# Designing a minibinder against TsaE

The target is TsaE from Candidatus Woesebacteria, a protein involved in making the threonylcarbamoyladenosine modification of tRNA. Its site combines a strand, neighbouring loops and a helical stretch, with hydrophobic side chains lying among charged ones.

Target sequence: MEIFTKSAAETKEAGKRFANDLIKSEKTHLTAALIGDLGSGKTTFVQGFAECLGINQRILSPTFILMRKYLVTNFPDRFKGLYHVDFYRIPENPHEEARNLGLFELWGQVGNIVLIEWGEKVKDLLPLDSYLVEFKHQGQGIRNIAVNTLKR

Starting minibinder, 73 residues: EEEELTEEELELEELLGRMLYEETEEAKKTGDAEAALKTLEEMKPVILKMRSVNIFFAYRYYRRRLRRYRRRQ

Modelled complex:
């Protein structure tokens, strides 16, 4: 998937589309690294994703608390929770910090959706079936959002 | 209802998270992890009163970072 967006509303819609694709896929878990500079639309994308799953709470990047869990109740046989993670303020040794956050016990597990802002910091640790969602400025307020699988 | 945060609760969690982060950064600057750990213990009752797994997990994470930092000193 590659989408060009011209507004926050379109970026949010891209997040909804990604969630809808997950719902249609019959998958029971998802891990995605959200990669892009500050203000590139990562959290807006997460808001759209979460709304598609029936999560109505305001989504803030968990920059200081690092991880926030939301219950997913609309799909009781497939999903248990959405974990919104932010690695922006994680210091050196992101492998150790991912372990201390318990990410190795969360990602790749049935029922868990894990969205990681600044997830390039742990790219080498991700489950093999993870997604990379890259956000790039194209000028004039246009953003390119590219979704690729992590293949090795 | 118990799992949804009000706007005030959400803002308080982020404020507490920032305070935890800043204590950790201060300890790195001064070398005084013990002072930071003491401050975290003073914050613990407020954090527990919130009954939020998210802020409690953040508290434990930063406490572990400070304890590791203390050992390296």
């Amino acid at each position: 998937m590659e989408i060009f967006t011209k507004s926050a509303a379109e970026t949010k819609e891209a997040g909804k589309r990604f969630a809808n694709d997950l719902i249609k896929s019959e998958k029971t878990h998802l891990t995605a690294a959200l990669i892009g500079d500050l203000g590139s639309g990562k959290t807006t994308f997460v808001q759209g994703f979460a709304e598609c799953l029936g999560i109505n709470q305001r989504i803030l990047s968990p920059t200081f608390i690092l991880m926030r869990k939301y219950l997913v109740t609309n799909f009781p046989d497939r999903f248990k929770g959405l974990y919104h993670v932010d690695f922006y303020r994680i210091p050196e040794n992101p492998h150790e910090e991912a372990r201390n956050l318990g990410l190795f016990e969360l990602w790749g597990q049935v029922g868990n959706i894990v969205l990681i802002e600044w997830g390039e910091k742990v790219k080498d640790l991700l489950p093999l079936d993870s997604y990379l969602v890259e956000f790039k400025h194209q000028g004039q307020g246009i953003r390119n959002i590219a979704v690729n699988t992590l293949k090795r | 209802e118990e799992e949804e945060l009000t706007e005030e609760e959400l803002e308080l969690e982020e404020l507490l998270g920032r305070m935890l982060y800043e204590e950790t950064e201060e300890a790195k600057k001064t070398g005084d992890a013990e002072a930071a750990l003491k401050t975290l213990e003073e914050m613990k009752p407020v954090i527990l009163k919130m009954r939020s797994v998210n802020i409690f997990f953040a508290y434990r994470y930063y406490r572990r970072r400070l304890r590791r930092y203390r050992r390296r000193q």

All structures and binding changes here are computed, not measured, and reflect how a structure prediction model rates each variant's interface.

The binder starts with helix 1 facing target Arg58, Leu60, Phe64 and Arg68, while helix 3 runs from the target's strand toward its acidic Glu96 and Glu97. Below, target residues are labelled as such, and all others are the binder's. Each round edits the best design so far, and only edits that improve on it are carried forward.

## The target's strand and neighbouring loops

Round 1. Does the Leu5→Tyr + Asn54→Ile + Phe57→Ile variant bind more tightly than the starting design?

Prediction: No, far less tightly. Asn54 hydrogen-bonds to the backbone of target Lys69, whereas Ile54 can only lie against that residue. Arg72 also loses its salt bridge to target Glu96. New contacts, from Tyr5 to target Gln57 and Arg68 and from Ile57 to target Met67 and Leu101, apparently cannot make up for these polar losses.

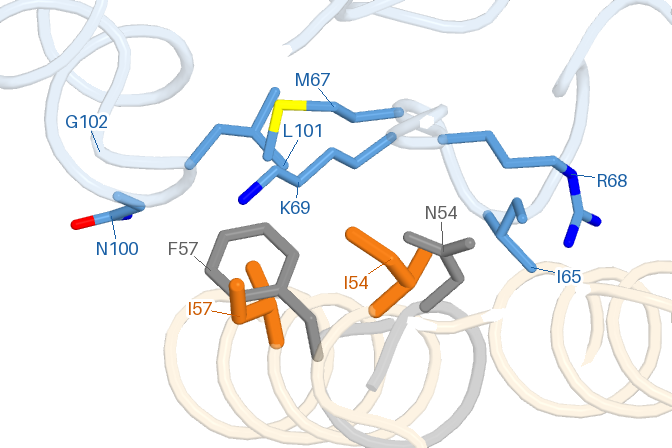
Asn54→Ile + Phe57→Ile near target Met67, Arg68, Lys69 and Leu101, with old side chains gray, new ones orange and target residues blue. Dashes in these pictures mark polar contacts in a single prediction; some don't hold up in repeat predictions, and the text doesn't count them.

Round 2. Is binding impaired by Glu4→Val + Glu13→Asp + Gly17→Ala?

Prediction: Not at all; it is enhanced, and all three edits are kept. Gly17 hardly reaches target Phe64 and Ile65, but alanine rests against both. Asp13 retains the salt bridge to target Arg68 and, along with Ile55, now contacts target Ile65. Position 4 still only grazes target Gln57. Alanine plausibly fills a hydrophobic gap and steadies the helix, though its effect is not isolated.

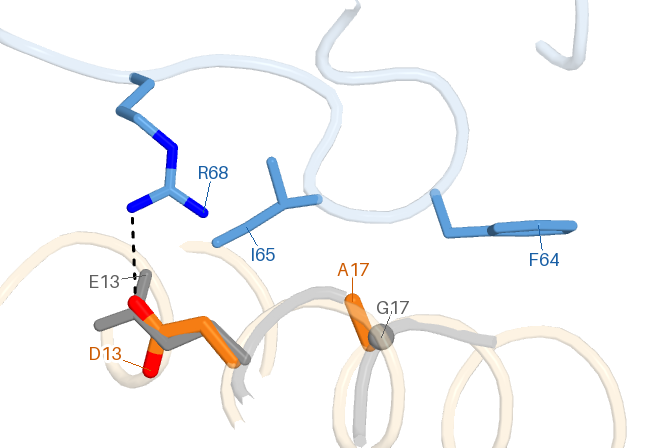
Glu13→Asp + Gly17→Ala beside target Phe64, Ile65 and Arg68.

Round 3. Suppose Glu2→Lys + Glu3→Tyr is introduced. What happens to binding?

Prediction: Binding increases, and both edits carry forward. Glu3 merely brushes target Gln57, while Tyr3 lies against target Lys69 and Leu71, whose hydrocarbon portions suit an aromatic ring. Phe57 also settles onto target Met67 and Leu101, although Tyr61 stops packing against target Glu97. Position 2 has no lasting contact either way, so tyrosine is the likelier, though unproven, contributor.

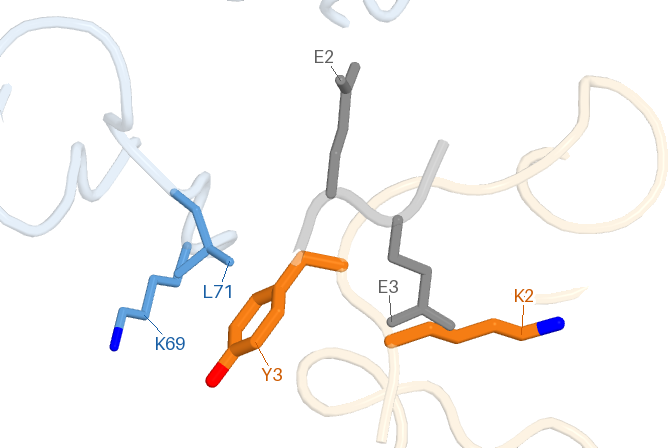
Glu2→Lys + Glu3→Tyr with target Lys69 and Leu71, the old binder overlaid on the new pose.

Round 4. Is the Leu5→Tyr + Arg18→Tyr variant expected to keep, gain or lose binding?

Prediction: It is likely to lose binding. Tyr5 makes the same backbone hydrogen bond to target Gln57 as leucine, and Tyr18 meets target Phe64 as arginine does. The contacts do not explain the decline.

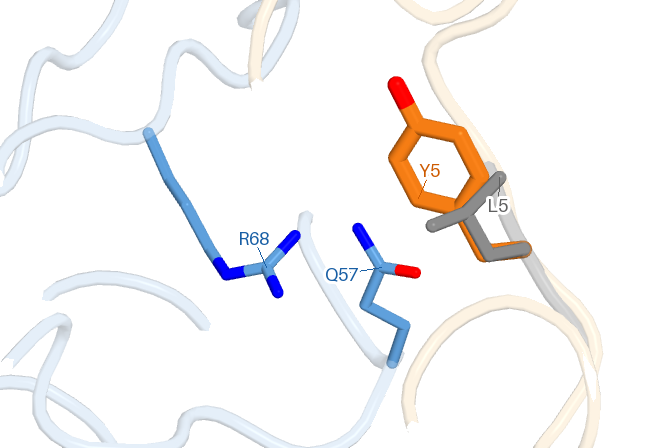
Leu5→Tyr near target Gln57 and Arg68.

## Helix 3 and the edges of the interface

Round 5. Does the Phe57→Met + Tyr61→Phe variant bind more tightly than the best design so far?

Prediction: No, about as tightly. Met57 gives up the ring's close fit against target Met67 and Leu101, but Phe61 now touches both. Without a hydroxyl, Phe61 cannot hydrogen-bond to target Glu97, which instead forms a salt bridge with Arg65. These exchanges may cancel out.

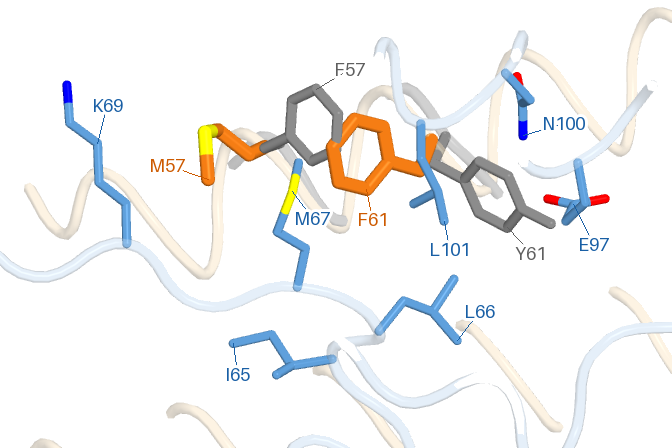
Phe57→Met + Tyr61→Phe among target Leu66, Met67, Glu97 and Leu101.

Round 6. Is binding impaired by Lys28→Glu + Ile55→Lys?

Prediction: Yes, severely. Ile55 sits against target Ile65, whereas Lys55 finds no steady partner, and position 28 has none before or after. Tyr61 gains some packing, to no avail. Replacing a hydrophobic contact with a charge, which is costly to bury, is the likeliest cause, though Glu28 cannot be excluded.

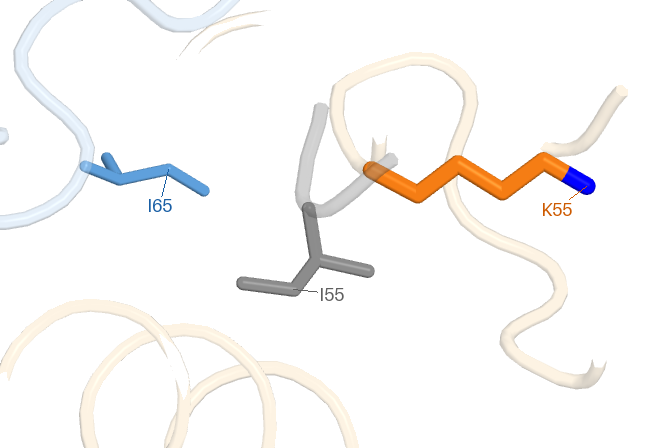
Ile55→Lys beside target Ile65.

Round 7. What happens to binding with Val4→Phe + Arg64→Val?

Prediction: Binding stays roughly put. The larger Phe4 leans on target Gln57, which valine only skims, while Val64 loses arginine's hydrogen bond to the backbone of target Asn100. Either the gain offsets the loss or neither matters much.

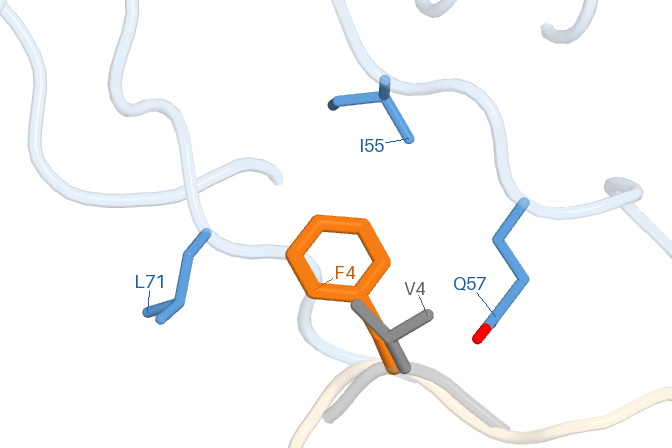
Val4→Phe near target Gln57 and Leu71.

Round 8. Should the Glu23→Ala variant keep, gain or lose binding?

Prediction: It is likely to gain binding, and Ala23 joins the best design so far. Neither side chain makes a steady target contact, so direct contacts do not explain the gain. Elsewhere, binder Arg68 acquires a hydrogen bond to target Asn100. Alanine favors helices and may help indirectly by stabilizing the binder's fold.

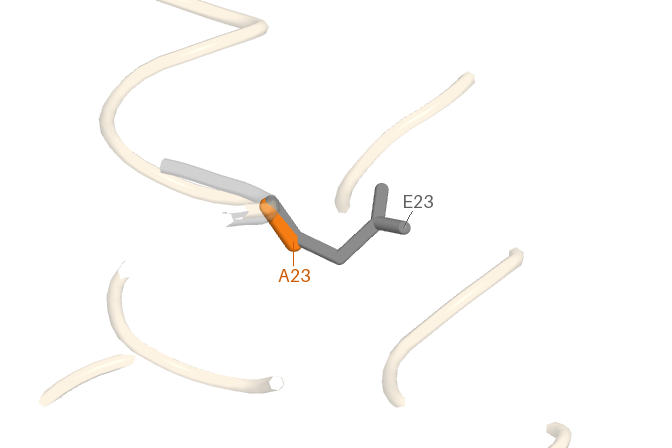
Glu23→Ala, with no target residue close enough to draw.

## Charged side chains at and around the interface

Round 9. Does the Glu14→Met + Arg18→Lys + Arg67→Gln variant bind more tightly than the best design so far?

Prediction: No, about as tightly. Met14 loses the salt bridge to target Arg68 but stays against target Leu60. Lys18 preserves the contact with target Phe64, and position 67 remains unengaged. Binder Arg64 and Arg68 lose their hydrogen bonds to target Asn100, suggesting that these are dispensable here.

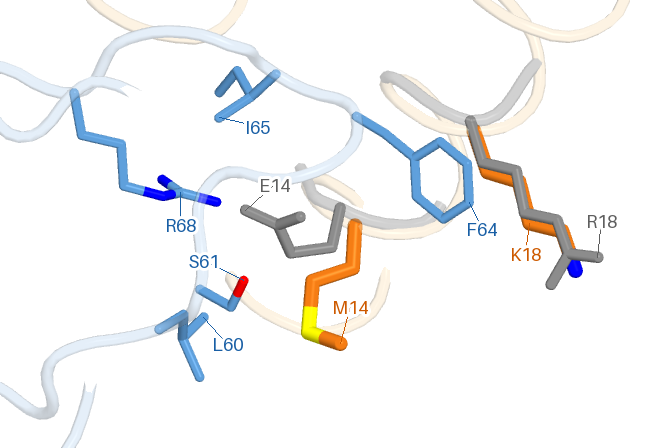
Glu14→Met + Arg18→Lys near target Leu60, Phe64 and Arg68.

Round 10. Is binding impaired by Leu10→Asp + Asp13→Glu + Arg68→Tyr?

Prediction: Yes, greatly. Short, charged Asp10 loses leucine's packing against target Arg58 and Leu60. Tyr68 forfeits arginine's salt bridges to target Glu96 and Glu97 and its hydrogen bond to target Asn100. Glu13 still pairs with target Arg68, so the damage probably comes from position 10, position 68 or both.

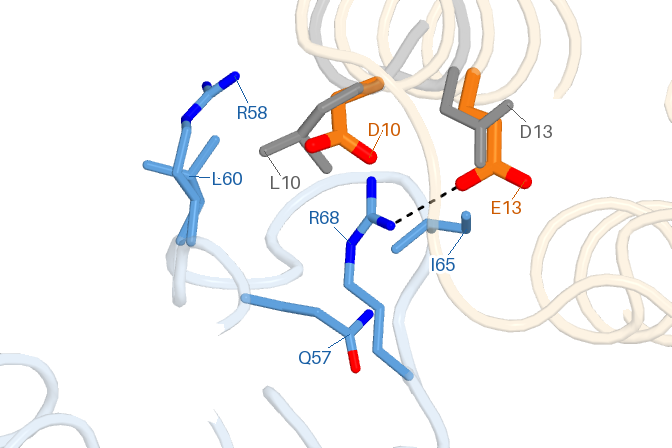
Leu10→Asp + Asp13→Glu near target Arg58, Leu60, Ile65 and Arg68.

Round 11. If Arg18→Lys is introduced alone, what happens to binding?

Prediction: Binding holds about steady. Both residues lie against target Phe64. Each offers a long hydrocarbon stem and a positive tip, features that suit an aromatic neighbour and may make the two interchangeable here.

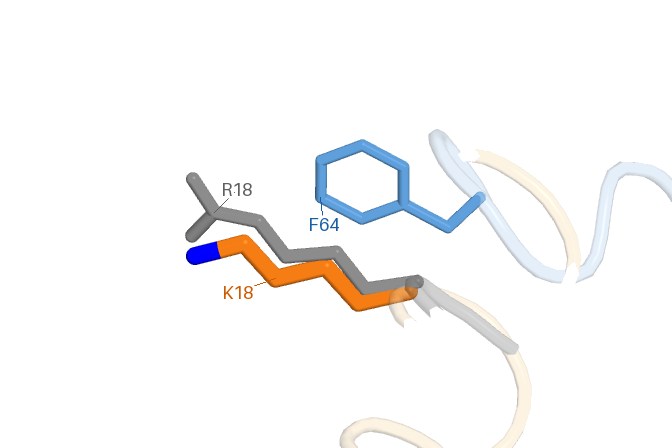
Arg18→Lys beside target Phe64.

Round 12. Is the Glu14→Met + Arg67→Gln variant expected to keep, gain or lose binding?

Prediction: It is likely to keep it. Met14 again maintains contact with target Leu60 while surrendering the salt bridge to target Arg68. Gln67, like arginine, has no stable partner on the target. Arg64 loses its bond to the backbone of target Asn100 without evident cost.

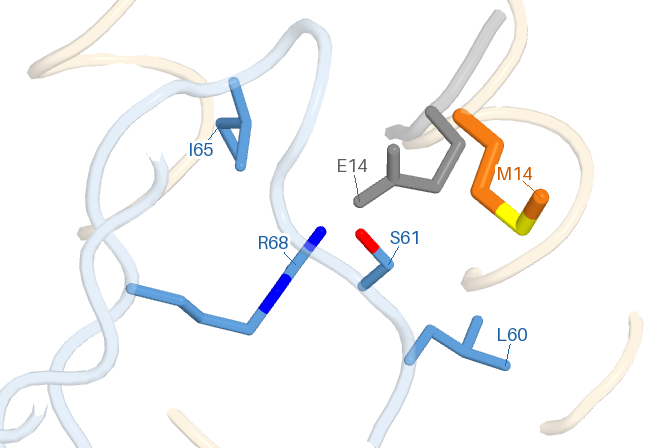
Glu14→Met near target Leu60, Ser61, Ile65 and Arg68.

Round 13. Does the Lys38→Arg variant bind more tightly than the best design so far?

Prediction: No, much the same. This helix 2 position makes no steady target contact with either side chain, and the edit conserves its charge. Tyr61 regains packing against target Glu97, with no apparent benefit.

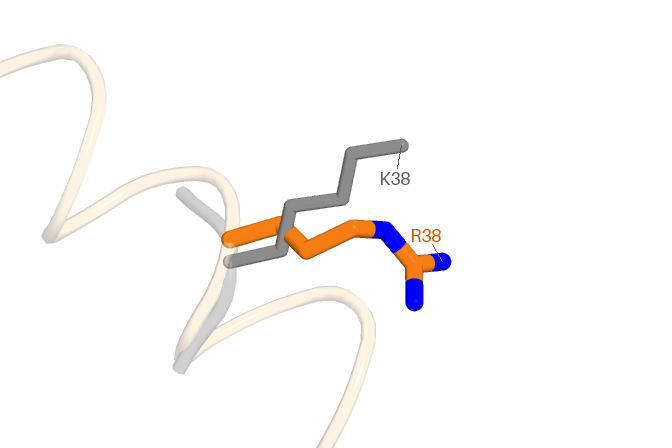
Lys38→Arg, with no target residue near enough to show.

Round 14. Is binding impaired by Tyr3→Phe + Asp13→Gln + Tyr61→Phe?

Prediction: Yes, it is impaired. Phe3 still covers target Lys69 and Leu71. Neutral Gln13 touches target Ile65 but loses the salt bridge to target Arg68. Phe61 keeps its packing and drops the hydrogen bond to target Glu97, which pairs with Arg65. Because round 5 tolerates Phe61, the lost charge at position 13 is the leading suspect, though it is not tested alone.

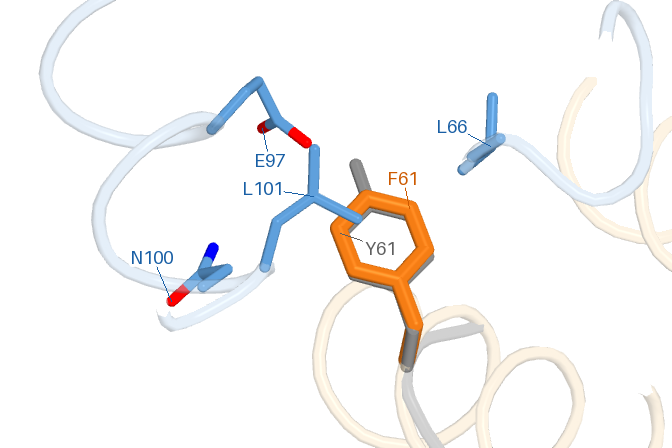
Tyr61→Phe among target Leu66, Glu97, Asn100 and Leu101.

Round 15. Suppose Leu12→Glu + Arg51→Gly is introduced. What happens to binding?

Prediction: Binding is essentially unchanged. Neither position 12 in helix 1 nor position 51 in a loop engages the target steadily, before or after. That probably explains why such marked changes in chemistry are tolerated.

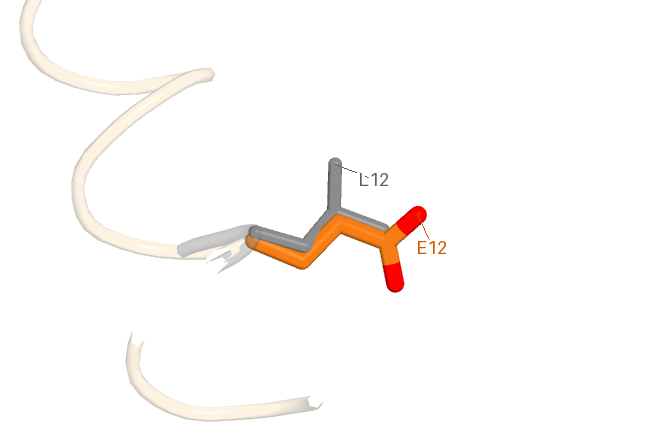
Leu12→Glu, with no target residue within drawing range.

Round 16. Should Glu14→Met on its own keep, gain or lose binding?

Prediction: It is likely to keep it. The salt bridge to target Arg68 disappears while contact with target Leu60 persists. Asp13 also pairs with that arginine, which may make a second acid unnecessary, and methionine is a natural neighbour for leucine.

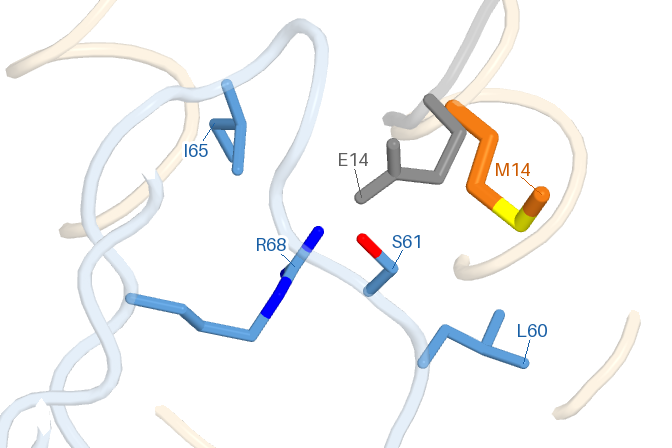
Glu14→Met alongside target Leu60, Ile65 and Arg68.

## Where helices 1 and 3 meet the target

Round 17. Does the Leu10→His + Asn54→Tyr + Ile55→Trp variant bind more tightly than the best design so far?

Prediction: No, far less tightly. Beforehand, Leu10 contacts target Arg58 and Leu60, Asn54 bonds to the backbone of target Lys69, and Ile55 meets target Ile65. The variant cannot be placed reliably on the target, so its contacts are unknown. The bulky rings may simply not fit.

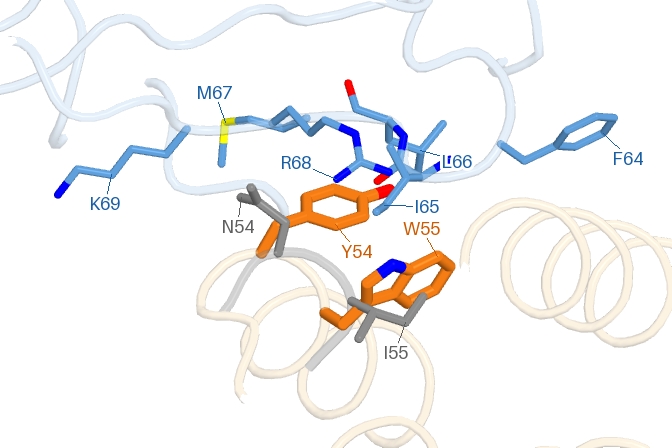
Asn54→Tyr + Ile55→Trp near target Ile65, Arg68 and Lys69, the variant overlaid on the earlier design's pose.

Round 18. Is binding impaired by Glu7→Lys + Leu10→Met + Tyr61→Ala?

Prediction: Yes, it is impaired. Reversing the charge at position 7 removes a salt bridge to target Arg58, and Met10 loses that residue too while retaining target Leu60. Ala61 still touches target Asn100 and Leu101 but no longer reaches target Leu66 or Glu97. Any of these losses could contribute.

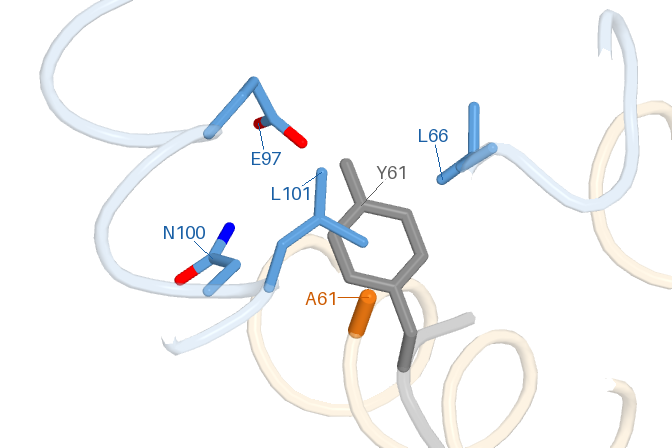
Tyr61→Ala near target Leu66, Glu97, Asn100 and Leu101.

Round 19. What happens to binding with Arg18→Glu + Ile55→Ala + Tyr69→Ser?

Prediction: Binding decreases sharply. Small Ala55 scarcely reaches target Ile65, and Phe57 comes away from target Met67 and Leu101. Glu18 still meets target Phe64, while position 69 has no steady contact either way. As in round 6, lost hydrophobic packing is a plausible cause, though the charge reversal or an effect of Ser69 on the fold may contribute.

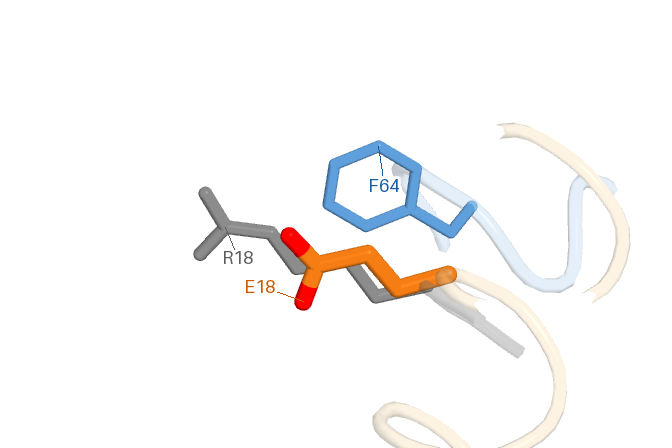
Arg18→Glu beside target Phe64.

## The whole interface

The best design overall comes from round 8 and carries Glu2→Lys + Glu3→Tyr + Glu4→Val + Glu13→Asp + Gly17→Ala + Glu23→Ala. It is predicted to bind far better than the start, with a confidently modelled interface.

Final sequence: EKYVLTEEELELDELLARMLYEATEEAKKTGDAEAALKTLEEMKPVILKMRSVNIFFAYRYYRRRLRRYRRRQ

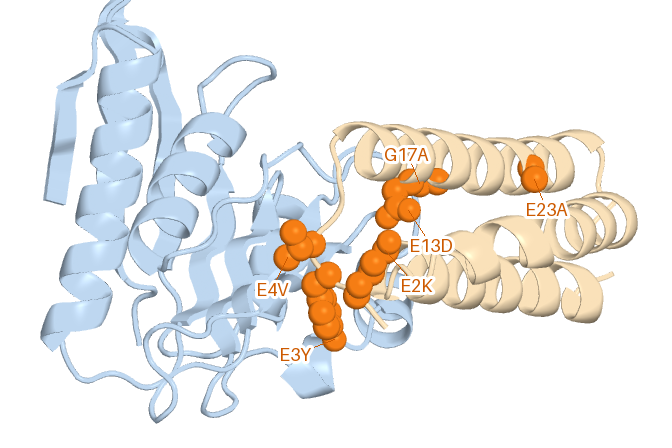
The final complex, with the target pale blue, the binder pale orange and side chains that differ from the start as orange spheres.

The predictions favor a closely fitted hydrophobic centre: Leu10 against target Leu60, small Ala17 against target Phe64 and Ile65, and Ile55 against target Ile65. Large, mostly nonpolar side chains at positions 57 and 61 cover target Leu66, Met67 and Leu101. At the edge, the favored design puts an aromatic ring at position 3 over target Lys69 and Leu71, and away from the interface it prefers alanine to glutamate at position 23.

The predictions also favor matched polar partners: Asn54 for the backbone of target Lys69, acids at positions 7 and 13 for target Arg58 and Arg68, and binder Arg68 for target Glu96 and Glu97. Most of these preferences are inferred from combined edits. Tyr21, Ala58, Tyr62 and Arg72 contact the target too, but their alternatives are untested.

Methionine at 14, lysine at 18 and the edits tried at 12, 38, 51 and 67 leave predicted binding about level. The changes to avoid are those seen in variants predicted to bind less well: charging, shrinking or enlarging Ile55, replacing Leu10 or Asn54, putting tyrosine at 5, and removing the native charge at 7, 13, 18 or 68.